The binder covers a surface of a GRAM domain-containing protein from Methanomicrobiales that is made up of the target's C-terminal helix, the tail beyond it and a neighboring strand near the N-terminus. The binder itself is a helical miniprotein of 73 residues. Every structure and binding outcome here comes from computation, and nothing has been measured.

Target sequence: MESLQEDEQIIVQDTGKSDFFGKGTLYLTTRRLVFEVGEGGLLSRSTETRIDQPVESISSFSAAGRRILVVHFEGNMEPSTLHIDNPEKWETAIRSVMVMSGGT

Starting binder: SLERDRAAIAEIEQLKNRAKKADTPEEVNGLFDQIADIAKREHPSLNPPGFLKFIAQQKEKIKAKLAERLAAQ

Modelled complex:
């Protein structure tokens, strides 16, 4: 995730899997939720951004199983289903960013 | 636990709401010291340097709005 803004901080990141986009890396920053996918090597692989949504656009989010985080974005008809370790950690992190930025 | 995490976040939200209504910069600083203490204690899964920097940024925004409010009196 190379395009952080000057005042943007990464809060959590981990590898995971999207039902639609396959294996990738999920990032929560102070501004947005980002999912990047890539192929092969870890350090010099090309990556593509498949989710890049402001935290303010998250209409709902929940730990929906042992390794499942479900996130709805405003304007999207379908939720994003993400398979990731510790989905409750992600729920807590998203809620913390929302509360500090003025969202809930 | 998730229940404890939600309680800590609720306390942070209450402190932030009090800071938005504060009458002095010292009051804002004190409330944000409490917010930072909760974040350090209750959120080991967060990136503490990044989240603490975010907390400090929100404090300065609230202090700037306080200064605007006082200037309008």
């Amino acid at each position: 995730m190379e395009s952080l803004q000057e005042d943007e901080q990464i809060i959590v990141q981990d590898t995971g899997k999207s039902d639609f986009f396959g294996k990738g890396t999920l990032y929560l920053t102070t501004r947005r939720l980002v999912f990047e996918v890539g192929e092969g090597g870890l350090l010099s692989r090309s990556t593509e951004t498949r989710i890049d949504q402001p935290v303010e656009s998250i209409s709902s989010f929940s730990a929906a199983g042992r390794r499942i985080l479900v996130v709805h974005f405003e304007g999207n008809m379908e939720p994003s289903t993400l398979h990731i370790d510790n989905p409750e950690k992600w729920e807590t992190a998203i809620r913390s960013v929302m509360v500090m930025s003025g969202g809930t | 636990s998730l229940e404890r995490d939600r309680a800590a976040i609720a306390e942070i939200e209450q402190l932030k709401n009090r800071a938005k209504k504060a009458d002095t910069p010292e009051e804002v600083n004190g409330l944000f010291d409490q917010i930072a203490d909760i974040a350090k204690r209750e959120h080991p899964s967060l990136n503490p340097p990044g989240f603490l920097k975010f907390i400090a940024q929100q404090k300065e925004k609230i202090k700037a709005k306080l200064a605007e409010r006082l200037a309008a009196q």

The binder's first helix lies along the target helix from Glu88 to Met100. Its third helix faces target Ile11, Val97 and Met100, and the preceding loop hydrogen-bonds to the target backbone at Ile10 and Ile11. Each candidate is made from, and compared with, the running best, initially the starting binder.

The first candidate has serine in place of Lys53, a third-helix residue resting against target Gln9. The change is predicted to be harmless but no improvement, and is set aside. Serine hardly reaches Gln9, so that contact seems to contribute little.

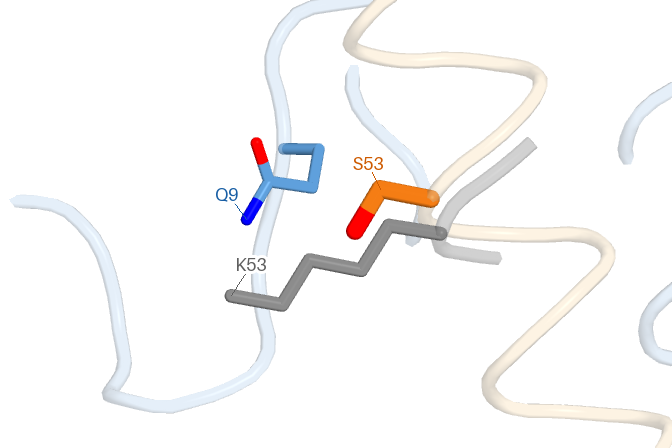
Serine in place of binder Lys53 near target Gln9, with the old side chain gray, the new one orange and target residues blue. In every panel, a dashed line is a polar contact in that particular model; the text follows the consensus of the predictions, so the two can differ.

Two changes come together next: phenylalanine in place of Ile12, which grazes target Val99 and Met100 from the first helix, and isoleucine in place of loop residue Leu46, which contacts target Ile11 and Ala93. The pair underperforms in silico and is dropped. Phe12 reaches Met100, but Ile46 only brushes target Thr92 and Ser96, and binder Ile9 loses Thr92. Branching near the backbone may spoil the loop's fit, though either change could be responsible.

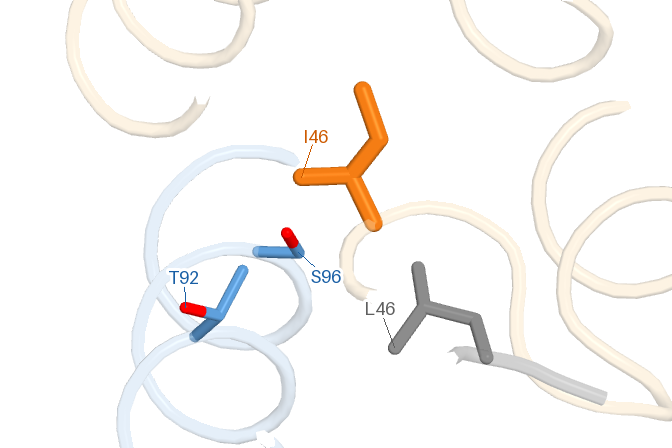
Isoleucine in place of binder Leu46 near target Thr92 and Ser96, with the old binder overlaid on the new pose.

Asparagine goes in place of Phe54, whose ring extends from the third helix to target Thr30, Val97, Met100 and Ser101. Predicted affinity decreases sharply, so phenylalanine stays. Asn54 keeps only Ser101, the binder shifts, and its Asp5 loses a hydrogen bond to target Thr92. A small polar amide probably cannot replace the ring on this largely nonpolar patch.

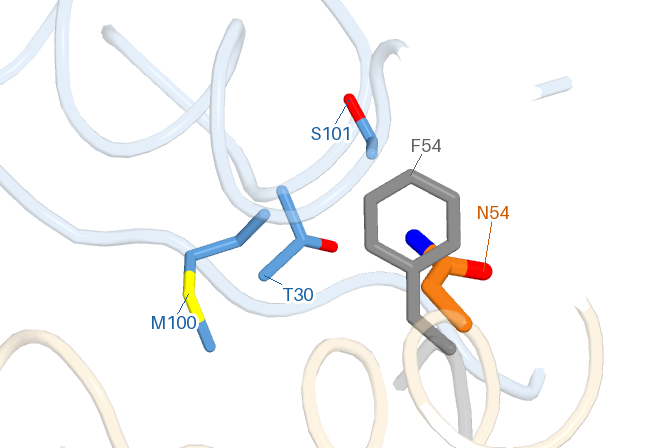
Asparagine in place of binder Phe54 near target Thr30, Met100 and Ser101, with the old binder overlaid on the new pose.

Another candidate has isoleucine in place of Val28, a second-helix residue with no steady target contact, and alanine in place of Gly50, which skims target Gln9 and Ile11 from the third helix. It outperforms in silico and becomes the running best. Ala50 settles against Gln9, while Ile28 stays clear of the target. Alanine may steady its helix and isoleucine may improve the binder's own packing, but neither can be credited alone.

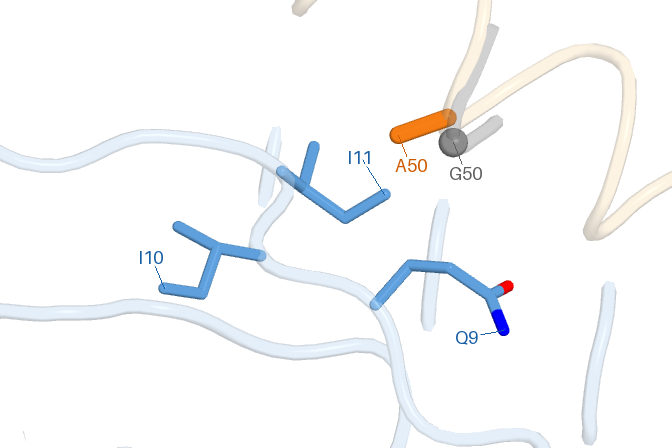
Alanine in place of binder Gly50 beside target Gln9, Ile10 and Ile11.

Arginine is tried in place of Lys20, a first-helix residue hydrogen-bonded to the backbone of target Gly103. Predicted affinity holds level, and lysine stays. Arg20 only skims the target's tail, from Gly102 to Thr104, and binder Phe32 loses target Met100. Neither lost contact appears essential.

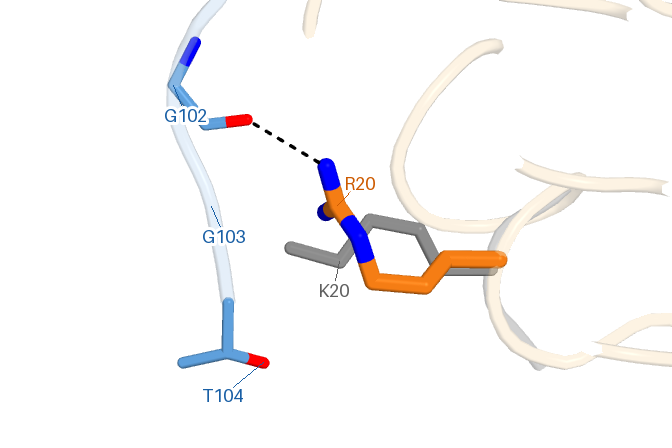
Arginine in place of binder Lys20 near target Gly102, Gly103 and Thr104.

In the loop, leucine goes in place of His43, which leans on target Thr92. This change is expected to enhance affinity and joins the running best. Leu43 makes only glancing contact with target Thr92 and Ser96, and binder Lys20 loses its bond to Gly103, so the contacts do not explain the gain. Leucine may be easier to bury than polar histidine, or may suit the loop's shape.

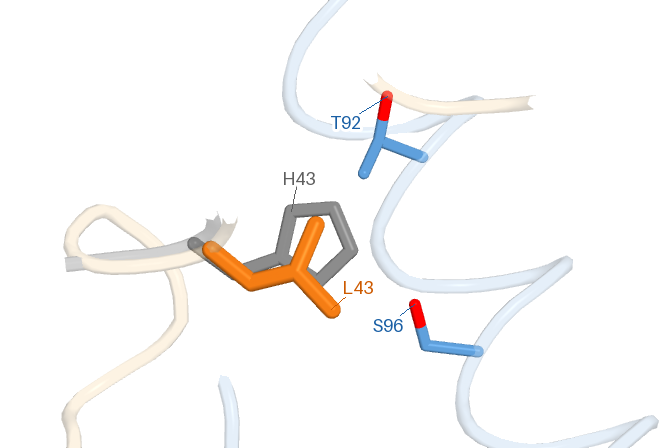
Leucine in place of binder His43 near target Thr92 and Ser96.

Methionine in place of Lys20, now against target Thr104, is paired with glycine in place of Ala50, which contacts target Gln9. The calculation has no preference, and the running best stands. Met20 meets target Gly103, binder Gln58 and Ile62 pick up Thr104, and Gly50 only brushes the strand. Either Ala50 matters little or the tail contacts offset its loss.

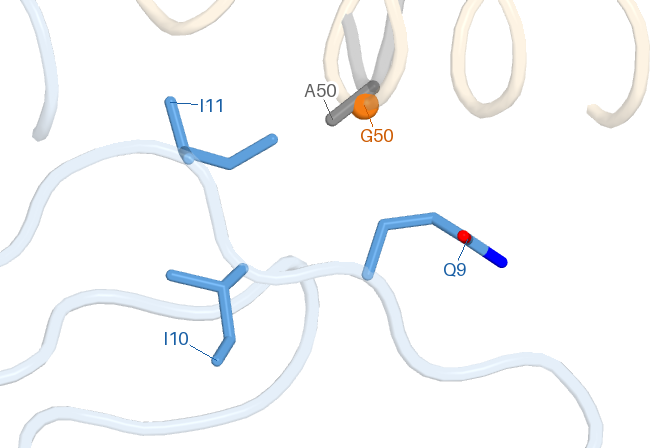
Glycine in place of binder Ala50 beside target Gln9, Ile10 and Ile11.

Arginine in place of Lys20 returns, this time with Leu43 present and the lysine touching target Thr104. It performs about equally in silico and is not kept. Arg20 just grazes target Gly102 and Gly103, a glycine-rich stretch probably too mobile to offer a firm hold.

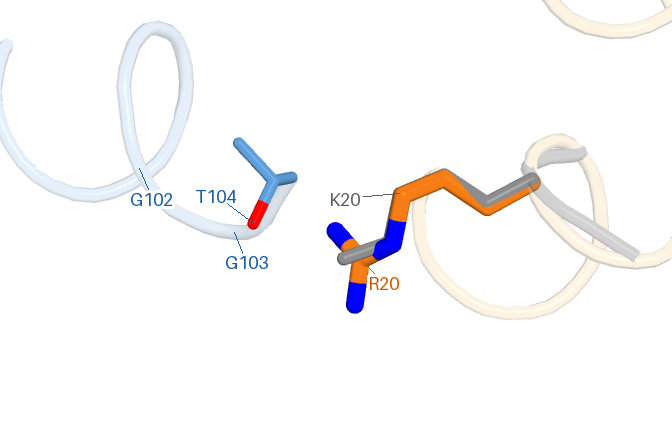
Arginine in place of binder Lys20 beside target Gly102, Gly103 and Thr104.

The third helix receives aspartate in place of Lys53, next to target Gln9, and tryptophan in place of Phe54, which contacts target Thr30, Val97, Met100 and Ser101. The calculation strongly disfavors the pair, and both are discarded. Asp53 hydrogen-bonds to Gln9 and Trp54 keeps the same partners, although binder Asn47 loses contact with target Ile11. The larger ring may fit poorly, or the negative charge may be unwelcome near the target's acidic N-terminal stretch; this candidate cannot separate the two.

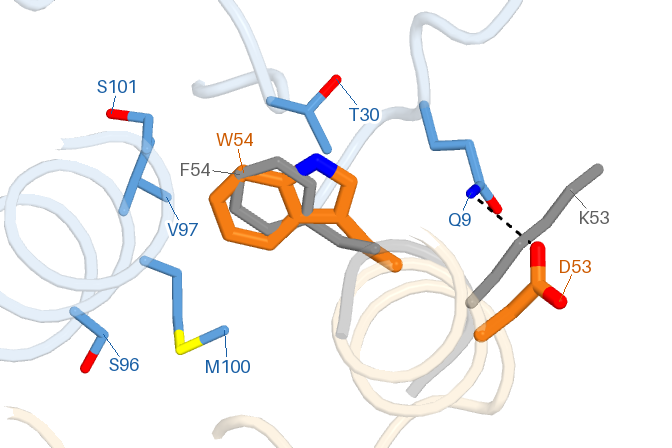
Aspartate and tryptophan in place of binder Lys53 and Phe54, with target Gln9, Thr30, Ser96, Val97, Met100 and Ser101.

Phenylalanine goes in place of Ile9, which sits in the first helix against target Thr92, Arg95, Ser96 and Val99. This is expected to reduce affinity greatly and is not adopted. Phe9 touches the same residues, but binder Leu2 comes away from target Glu88 and Glu91, and binder Asp5 loses packing against Thr92. The bulky ring probably props the helices apart.

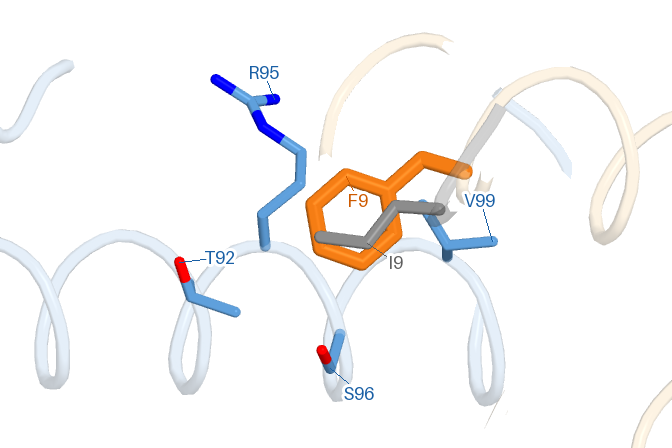
Phenylalanine in place of binder Ile9 against target Thr92, Arg95, Ser96 and Val99.

With alanine in place of Ser45, a loop residue touching target Lys89, predicted affinity is essentially unchanged, and serine stays. Ala45 keeps the contact, suggesting that the hydroxyl is dispensable.

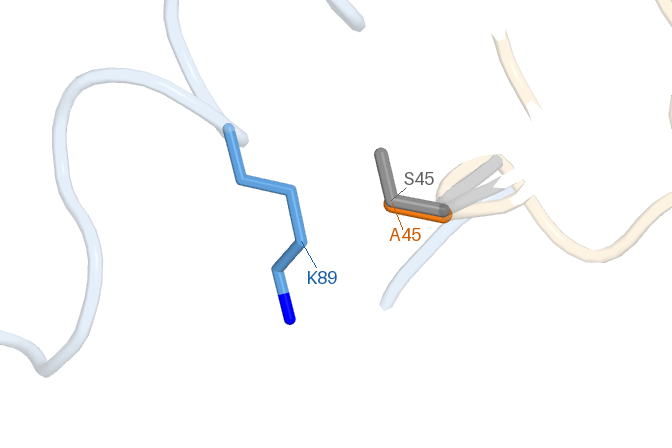
Alanine in place of binder Ser45 beside target Lys89.

One candidate combines asparagine in place of Asp5, the first-helix hydrogen-bond partner of target Thr92, with methionine in place of Lys20, next to target Thr104. The pair is predicted to be harmless, without displacing the running best. Asn5 preserves the bond, which seems not to need a charge. Met20 lies against target Gly103 and Thr104, and binder Gln58 and Ile62 again reach Thr104 to no evident benefit.

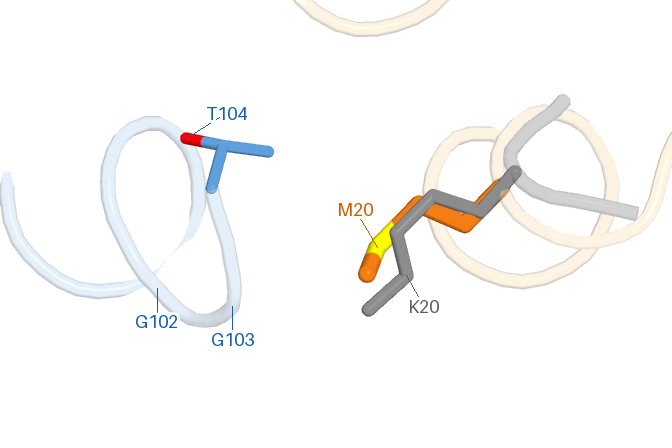
Methionine in place of binder Lys20 near target Gly102, Gly103 and Thr104.

Leucine in place of Ile9, which spans target Thr92, Arg95, Ser96 and Val99, also comes with methionine in place of Lys20, beside target Thr104. The calculation finds little difference, and neither is retained. Leu9 keeps Arg95 and Ser96, while Met20 meets target Gly103. An aliphatic side chain of the same size apparently serves at position 9.

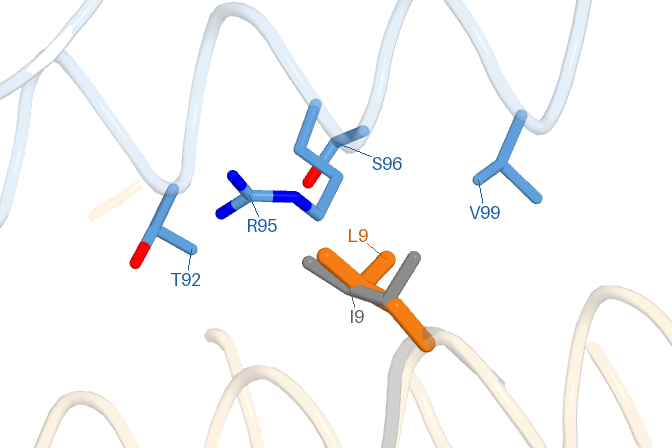
Leucine in place of binder Ile9 near target Thr92, Arg95, Ser96 and Val99.

At the start of the first helix, alanine goes in place of Leu2, which lies against target Glu88 and Glu91. Predicted affinity stays about the same, as does the running best. Ala2 scarcely reaches Glu88, and binder Arg6 loses its salt bridge to Glu91. These edge contacts are probably worth little, so their loss alone is unlikely to explain the Phe9 result.

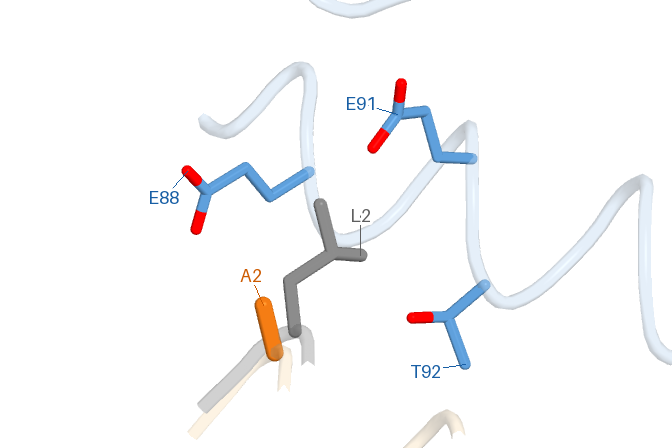
Alanine in place of binder Leu2 near target Glu88, Glu91 and Thr92.

Glycine in place of Lys20, beside target Thr104, accompanies arginine in place of Ser45, beside target Lys89. The pair is neutral in silico and is left behind. Gly20 has no steady target contact, and Arg45 lies against Lys89 despite their like charges, perhaps because both tips can turn toward water.

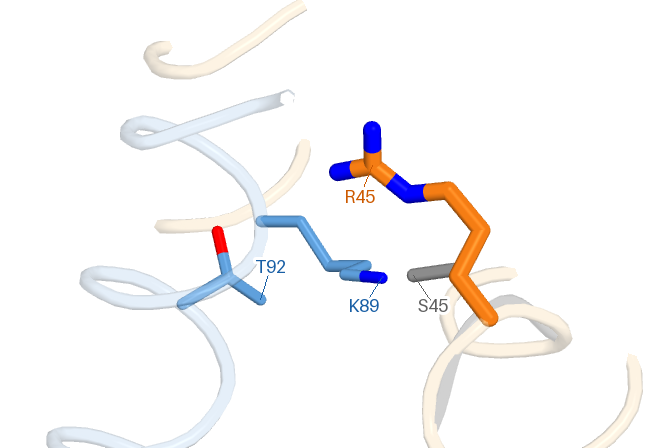
Arginine in place of binder Ser45 near target Lys89 and Thr92.

Valine in place of Ile9, against target Thr92, Arg95, Ser96 and Val99, is joined by arginine in place of Lys53, against target Gln9. No real change in affinity is predicted, and the running best holds. Val9 retains Arg95 and Val99, and Arg53 retains Gln9. Position 9 seems to accept a slightly smaller side chain more readily than a larger one.

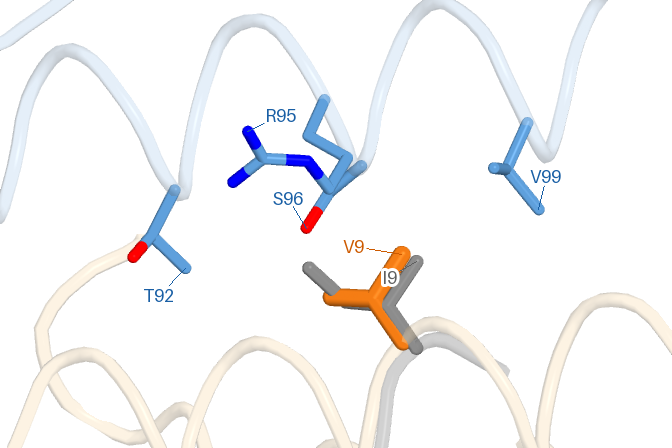
Valine in place of binder Ile9 near target Thr92, Arg95, Ser96 and Val99.

Isoleucine in place of Ser45, the loop's contact with target Lys89, is neither favored nor disfavored by the calculation and is not kept. Ile45 still meets Lys89, while binder Ile9 loses target Thr92. Extra nonpolar surface seems to earn nothing here.

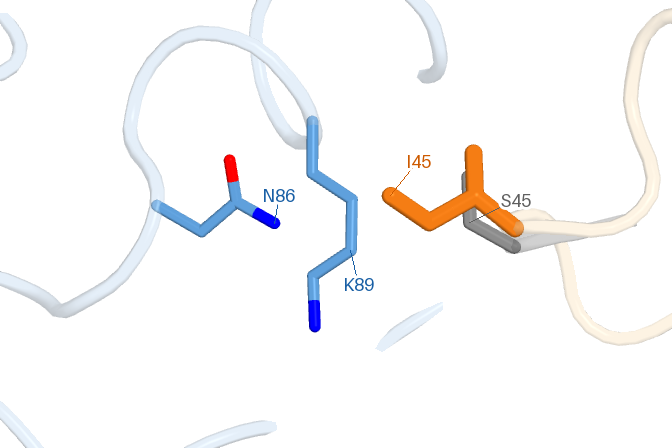
Isoleucine in place of binder Ser45 near target Asn86 and Lys89.

Leucine in place of Ser45, at the same contact with target Lys89, leaves predicted affinity about where it was, and serine remains. Leu45 also rests on Lys89, consistent with an exposed position indifferent to side-chain shape.

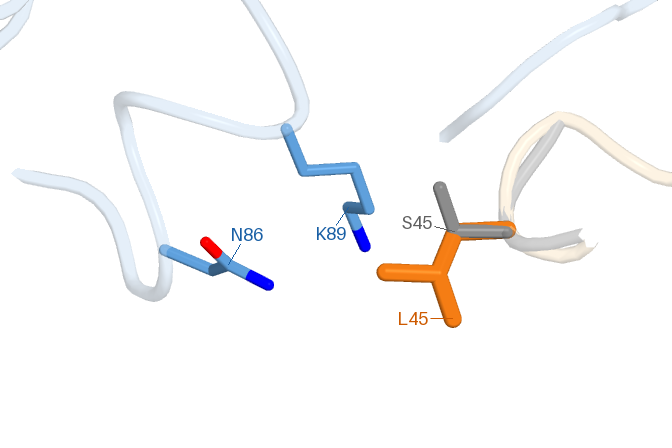
Leucine in place of binder Ser45 near target Asn86 and Lys89.

The best design overall carries Ile28, Leu43 and Ala50. It far outperforms the starting binder in silico, and its interface is predicted with confidence.

Final binder: SLERDRAAIAEIEQLKNRAKKADTPEEINGLFDQIADIAKRELPSLNPPAFLKFIAQQKEKIKAKLAERLAAQ

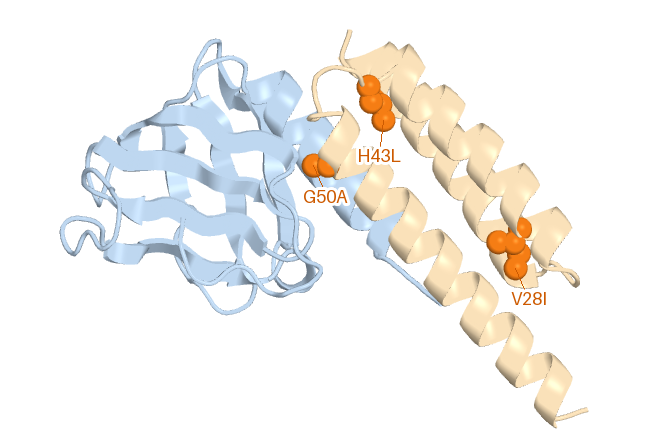
The final complex, with the target pale blue, the binder pale orange and side chains that differ from the start as orange spheres.

The predictions favor a binder that covers the target's nonpolar patch around Val97 and Met100 with phenylalanine at position 54, and meets the target helix near Arg95 with a modest aliphatic side chain at position 9. Binder Phe51, Ile55 and Gln58 also surround Met100, while Lys16 and Asn47 hydrogen-bond to the target backbone, though none of these is varied. In the loop, the calculation prefers leucine to histidine at 43, and it favors Ile28 and Ala50 as a pair. Binder positions 2, 20 and 45 appear tolerant, 53 accepts serine or arginine, and 5 can bond to target Thr92 through aspartate or asparagine. The predictions argue against an aromatic ring at 9, a small polar residue at 54, and the pairings of Asp53 with Trp54 and Phe12 with Ile46.